Biochemist: The target is a pyruvate kinase C-terminal domain-containing protein from Thermotogota.

Target sequence: MVLFEKPGKENTRKTLEIAIQKASELSSKKLLIASATGYSARMALEMIPEDMKLVVVTHHAGFEEPDTQEFDEELRKLLKEKGHDVLTATHALSAGERSLRRKFGGIYPLEIIANTLRMFSEGVKVGVEITLMAADAGLVKTSELVVACGGTESGLDSAIVVKPANSPNLFDLKITEILCKPLIS

Starting minibinder: MTLKEIYENGYDKFMEYMRKVDKKEPLTEEEKEFILEVARVVADEFKGLTDEEKEILLKSIRAKLDQ

Folding the sequences together gives this model.
Amino acid sequence: MVLFEKPGKENTRKTLEIAIQKASELSSKKLLIASATGYSARMALEMIPEDMKLVVVTHHAGFEEPDTQEFDEELRKLLKEKGHDVLTATHALSAGERSLRRKFGGIYPLEIIANTLRMFSEGVKVGVEITLMAADAGLVKTSELVVACGGTESGLDSAIVVKPANSPNLFDLKITEILCKPLIS
Amino acid sequence: MTLKEIYENGYDKFMEYMRKVDKKEPLTEEEKEFILEVARVVADEFKGLTDEEKEILLKSIRAKLDQ
Repeated sequence: MVLFEKPGKENTRKTLEIAIQKASELSSKKLLIASATGYSARMALEMIPEDMKLVVVTHHAGFEEPDTQEFDEELRKLLKEKGHDVLTATHALSAGERSLRRKFGGIYPLEIIANTLRMFSEGVKVGVEITLMAADAGLVKTSELVVACGGTESGLDSAIVVKPANSPNLFDLKITEILCKPLIS
Repeated sequence: MTLKEIYENGYDKFMEYMRKVDKKEPLTEEEKEFILEVARVVADEFKGLTDEEKEILLKSIRAKLDQ
């Protein structure tokens, strides 16, 4: 396990190096990354070998403003042209609970899982979340291992090896390895 | 402690201690041990990590709590 001294965007290239090396050893050859604007996705696209499949997971539409998306549309088109996937969908570890919290306040059951995963690192929590989202979209199989990357605020600083699950079967998901994360998140 | 017990009896306690962590408020040793136990239970639920990896996670979490 590689431990970074500080969380955040400065770890993006090293996280991708570790993640790509591991994904090249897996039969799936799949790399999942979270990318809000396209920074991490552009770097990943430049670095992956030809036989690797990239699944980029963006923020849901309306994250900032209704009917808006922060991801670079030119890059979205380029990724699709190169045979990669870009997923924009409901976030698997917040979804409707965020609406209930916003309207009524309080704490909701899914927050226990989300906040505990954030204690591992923000990037580990994001890696689990985007794997659930990708599985629910049919982009990854529950029978394979994939590499998933996430970060803190922006960029990437964590990578995990994951056996996917569909979101109704959340606890069938397995974290089989933590490749890298911040030492203290 | 089990994940079911956390949801039945530990929910509000865990979230209050997480609020303390976010605000950098002091935690007692008992409060830190509770957070670490929740982290262990959840890590076990997502089966696949080695005991060595879990110990690295728990040391990392402890280091954050001791700040």

Structural biologist: Every structure and outcome here is a computer prediction, not a laboratory measurement.

Biochemist: What does the first trial, L3→E/K64→T, do?

Structural biologist: Binder L3, in helix 1, rests on target F171. K64, in helix 3, touches target I184 and hydrogen-bonds to the S185 backbone. The predicted effect is strongly negative, leaving no reliable binding pose. Charge may be unwelcome beside the aromatic ring, but either edit could be responsible.

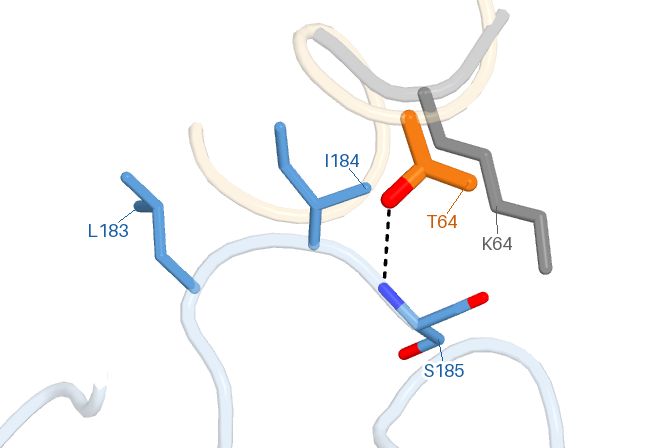
K64→T near target L183, I184 and S185, with the old side chain gray, the new one orange and target residues blue. Here and below, any dashes link polar atoms that lie close in one sampled model; the text follows the consensus of the predictions, so the two can differ.

Biochemist: And V42→Q/F46→Y/L65→N?

Structural biologist: In helix 2, V42 meets target T116, and F46 sits in a hydrophobic patch including target I113, L117, L170 and F171. L65 has no lasting contact. The variant ranks far worse and cannot be placed confidently. Burying polar groups at 42 or 46 is plausibly costly.

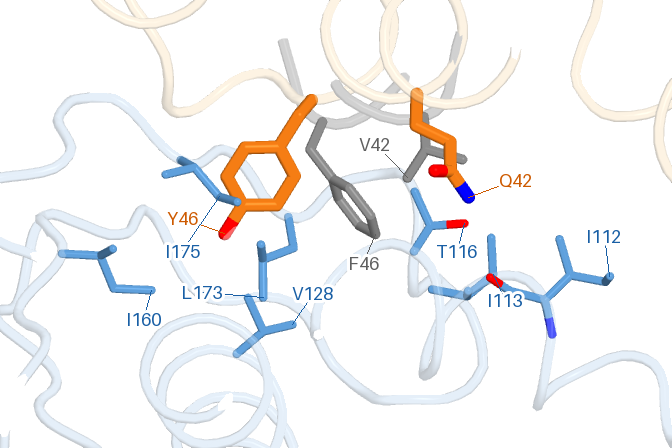
F46→Y/V42→Q overlaid on the earlier pose, near target I113, T116 and I175.

Biochemist: What about F46→L/K47→A?

Structural biologist: F46 occupies that same patch, while loop residue K47 grazes target K174 and I175. This ranks better and becomes the best design so far. L46 keeps target F171 and a backbone hydrogen bond to I175, while A47 remains peripheral. The loop's bond to target I175 shifts from binder L49 to G48; E45 gains a backbone bond to target K174, and E53 loses its bond to target I178. The smaller leucine may let the loop settle better, though neither edit is isolated.

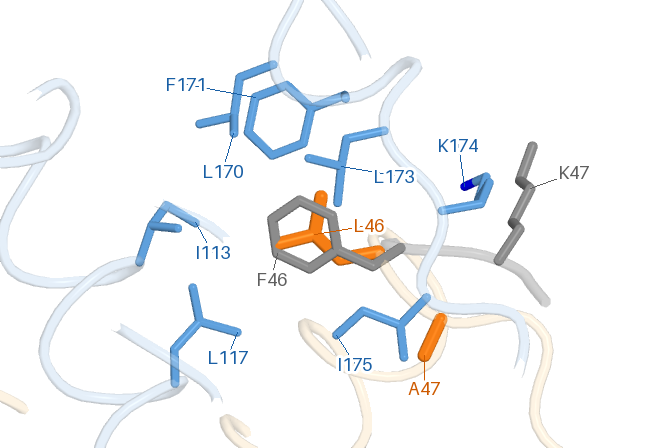
F46→L/K47→A beside target L117, F171, K174 and I175.

Biochemist: From there, how does A47→G/L49→F/S60→N fare?

Structural biologist: In the loop, A47 brushes target K174 and I175, and L49 lies against target E177 and I178. S60, in helix 3, hydrogen-bonds to target K181 and the L183 backbone. The result ranks much worse. F49 meets target I175 and I178, while N60 keeps the bond to target L183 but loses K181. That loss, or glycine loosening the loop, could explain it.

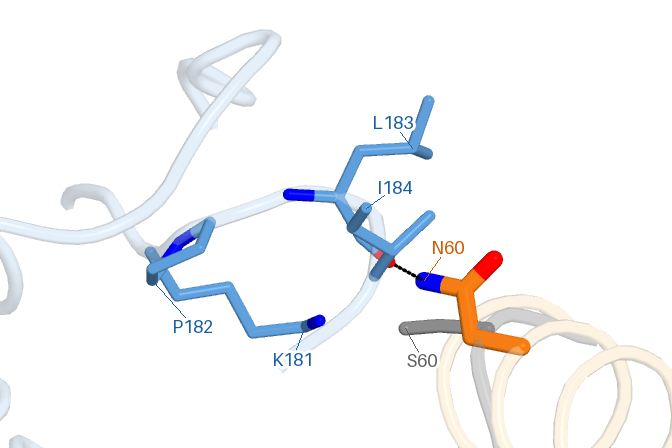
S60→N beside target K181, P182, L183 and I184.

Biochemist: What happens with I35→T/L57→R?

Structural biologist: I35, in helix 2, touches target M119, and L57, in helix 3, touches target F120. The predicted effect is sharply negative, and no dependable pose emerges. A hydroxyl and a charge probably suit this greasy surface poorly.

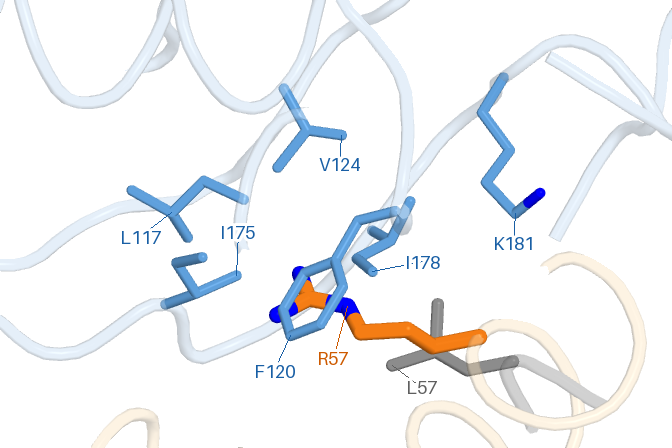
L57→R overlaid on the earlier pose, near target F120, I178 and K181.

Biochemist: And E45→W/G48→L/E53→F?

Structural biologist: E45 and G48 make backbone bonds to target K174 and I175, and E53, in helix 3, lies near the like-charged target E177. This ranks far worse, with no convincing placement. The added bulk may disrupt the backbone pairing, outweighing any relief of repulsion.

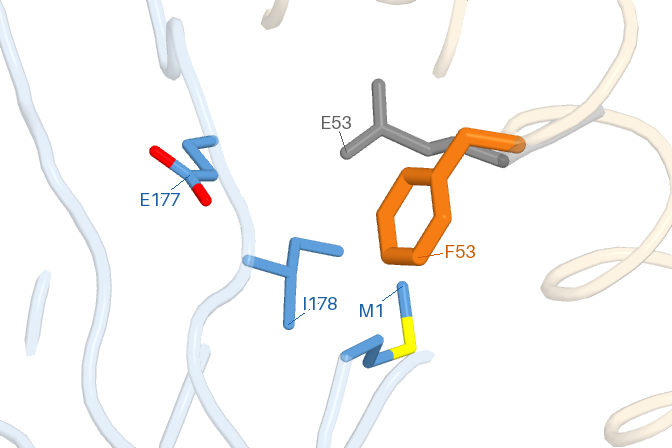
E53→F overlaid on the earlier pose, near target M1, E177 and I178.

Biochemist: How about F14→M/A39→I?

Structural biologist: F14, in helix 1, covers target I112 and M119; A39, in helix 2, skims target T116, M119 and F120. There is a large negative predicted effect. I39 presses on target T116 and M119, M14 keeps only target I112, and binder Y11 loses its hydrogen bond to target Y108. Losing the ring or crowding position 39 may displace helix 1.

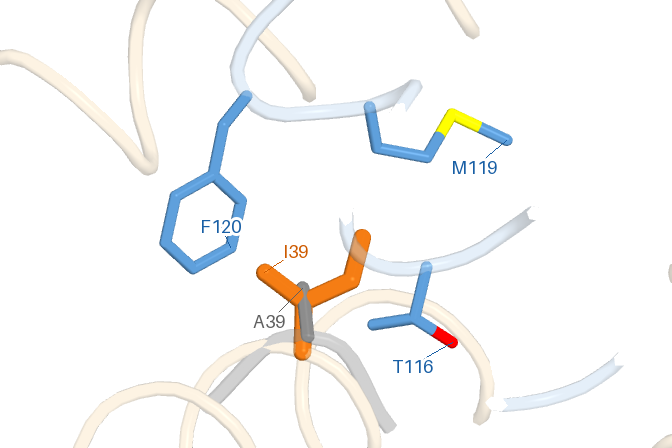
A39→I beside target T116, M119 and F120.

Biochemist: What comes of Y7→M/Y11→F/L49→E?

Structural biologist: Both helix 1 tyrosines lie against target P109 and I112 and hydrogen-bond to the target backbone from I107 to P109. L49 touches target E177 and I178. The variant ranks much worse, and its pose is uncertain. Likely costs are the missing hydroxyls and a new negative charge near target E177.

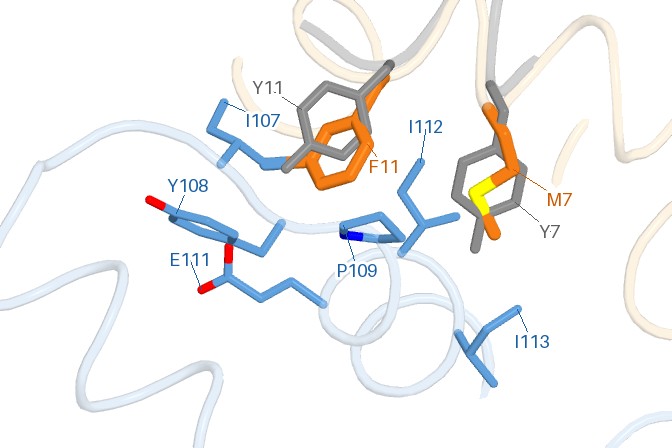
Y7→M/Y11→F near target I107, Y108, P109 and I112.

Biochemist: And G48→N/L49→F/S60→Q?

Structural biologist: G48 pairs with the target I175 backbone, L49 touches target E177 and I178, and S60 bonds to target K181 and L183. The predicted effect is positive, making this the best design so far. N48 preserves the pairing and adds contact with target K174, F49 covers target I175 and I178, and Q60 retains target K181. Binder L46 and A47 gain packing too, suggesting a snugger loop. L49→F also appeared in a much worse variant, so it cannot take the credit alone.

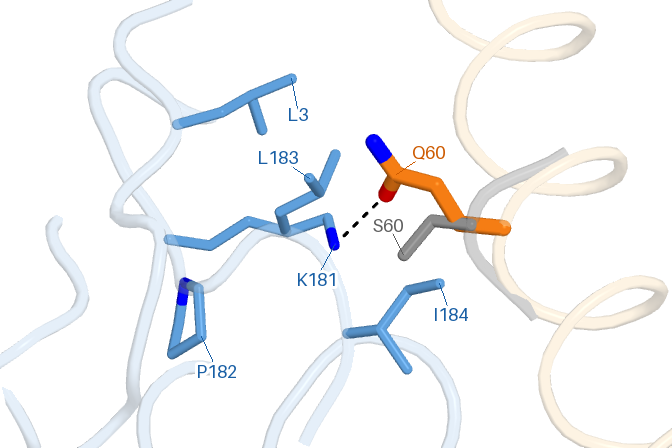
S60→Q near target L3, K181 and L183.

Biochemist: On that design, what does Y7→K/L57→F do?

Structural biologist: Y7 contacts target P109 and I112, bonding to the proline's backbone, and L57 meets target F120. It ranks far worse, without a trustworthy pose. Lysine probably cannot replace the tyrosine's packing, and phenylalanine may be too bulky at 57.

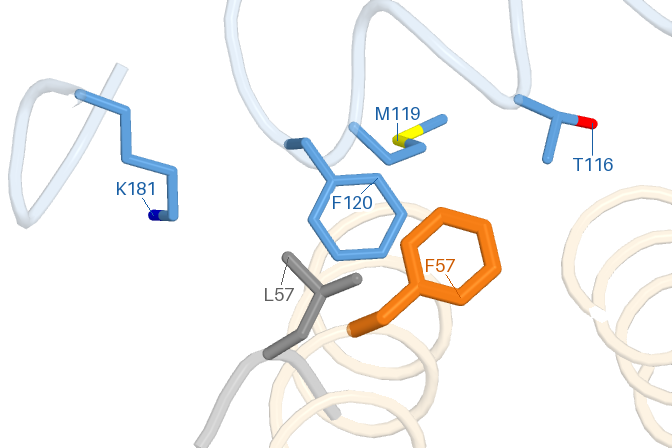
L57→F near target T116, M119, F120 and K181.

Biochemist: What about G10→D/L65→M?

Structural biologist: Neither G10, in helix 1, nor L65, in helix 3, consistently touches the target. The predicted effect is negative. Their replacements make no steady contact either, and although binder M15 regains target I112, the contacts don't explain the result.

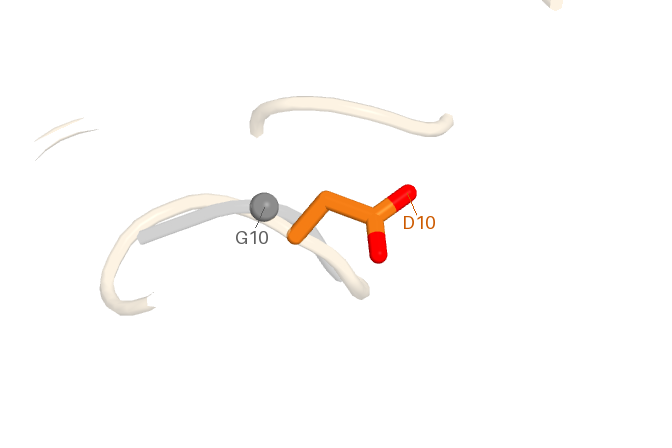
G10→D, with no target residue close enough to be drawn.

Biochemist: How does Y17→H/A43→V/L57→I fare?

Structural biologist: Y17, in helix 1, leans on target M119. A43, in helix 2, just reaches target F120, which L57 also contacts. This ranks much worse. H17 loses contact, while V43 meets target F120 and I57 touches target M1, F120 and I178. Binder F14 lets go of target M119, and L46 of target L117 and L170. The beta-branched side chains may wedge the helices out of position.

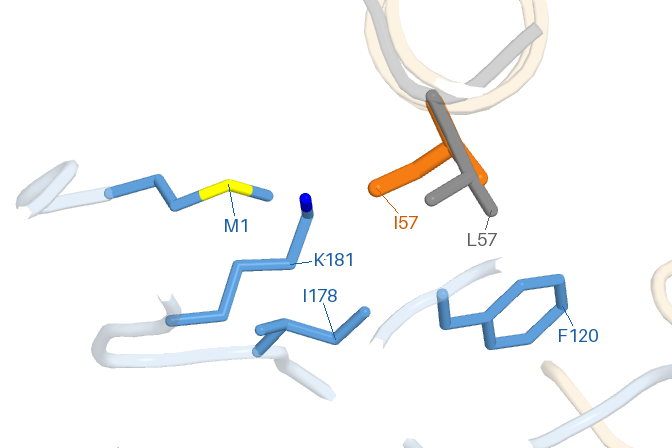
L57→I among target M1, F120, I178 and K181.

Biochemist: And E45→I/A63→L/L65→M?

Structural biologist: E45 touches target F171 and makes a backbone bond to K174; A63 and L65, in helix 3, have no stable contacts. The predicted effect is strongly negative. I45 keeps the glutamate's contacts, L63 reaches target I184 and M65 stays free, but binder L46 loses target L117 and L170. Isoleucine may disturb the end of helix 2, though it is not tested alone.

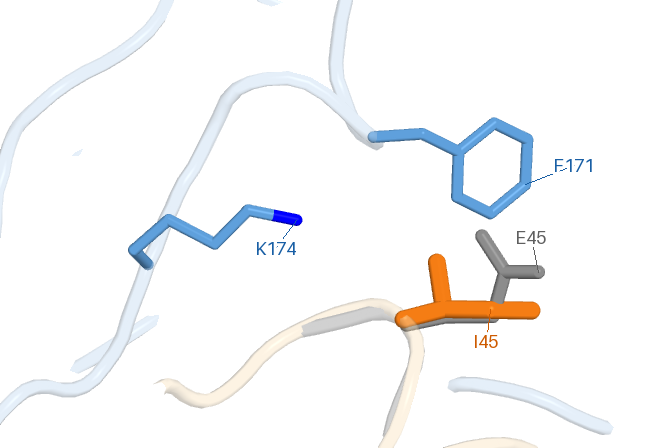
E45→I beside target F171 and K174.

Biochemist: What happens with E16→S/K54→F/A63→L?

Structural biologist: E16, in helix 1, and K54 and A63, in helix 3, all lack steady target contact. The variant ranks worse. Of the new residues, only L63 engages the target, at I184. Small contact gains elsewhere don't explain the decline; perhaps the lost charges supported the binder's own helices.

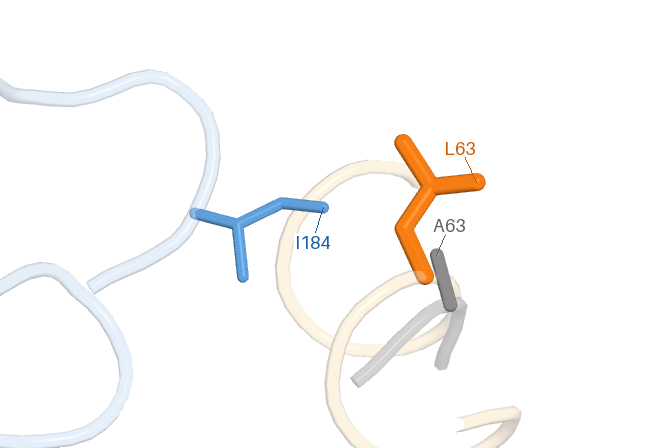
A63→L beside target I184.

Biochemist: And Y7→T/L46→Y/A47→V?

Structural biologist: Y7 sits on target P109 and I112, L46 on target L117, L170 and F171, and A47 on target I175. This ranks far worse, with no reliable pose. Threonine is probably too short at 7, and tyrosine at 46 may again bury a hydroxyl unfavorably.

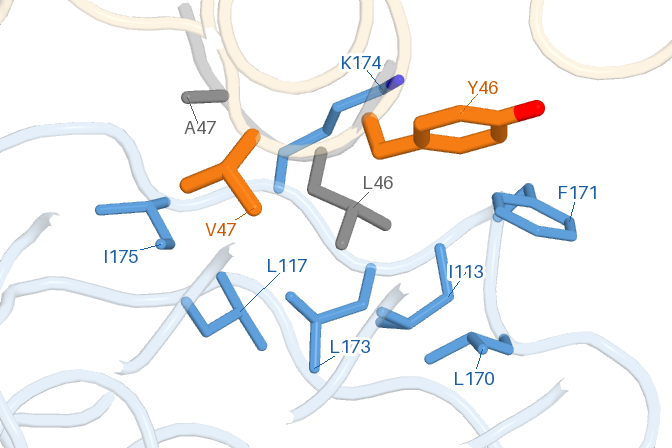
L46→Y/A47→V overlaid on the earlier pose, near target L117, L170, F171 and I175.

Biochemist: Which design is best overall?

Structural biologist: The one carrying F46→L/K47→A/G48→N/L49→F/S60→Q. It ranks far better than the start, and its interface is predicted with confidence.

Final sequence: MTLKEIYENGYDKFMEYMRKVDKKEPLTEEEKEFILEVARVVADELANFTDEEKEILLKQIRAKLDQ

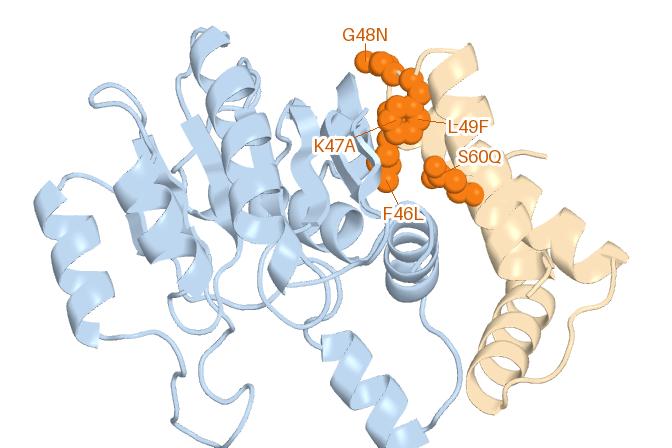
The final complex, with the target pale blue, the binder pale orange and side chains that differ from the start as orange spheres.

Biochemist: So what does this target want from a binder?

Structural biologist: The predictions favor a closely fitted hydrophobic face edged with hydrogen bonds. That means tyrosines at binder 7 and 11 against target P109 and I112, and aromatic or greasy residues at 14, 17, 35 and 61 around target M119. Leucines suit 3 and 46, by target F171, and 57, by target F120. They also favor a binder loop of A47, N48 and F49 that pairs with the target I175 backbone, and a polar residue at 60 that reaches target K181.

Because the edits came in groups, the cautions are inferences: avoid charged or polar replacements at hydrophobic contacts, tyrosine at 46, and beta-branched residues at 39, 43, 45 or 57. Extra hydrophobic contact, as with leucine at 63, does not ensure better predicted binding.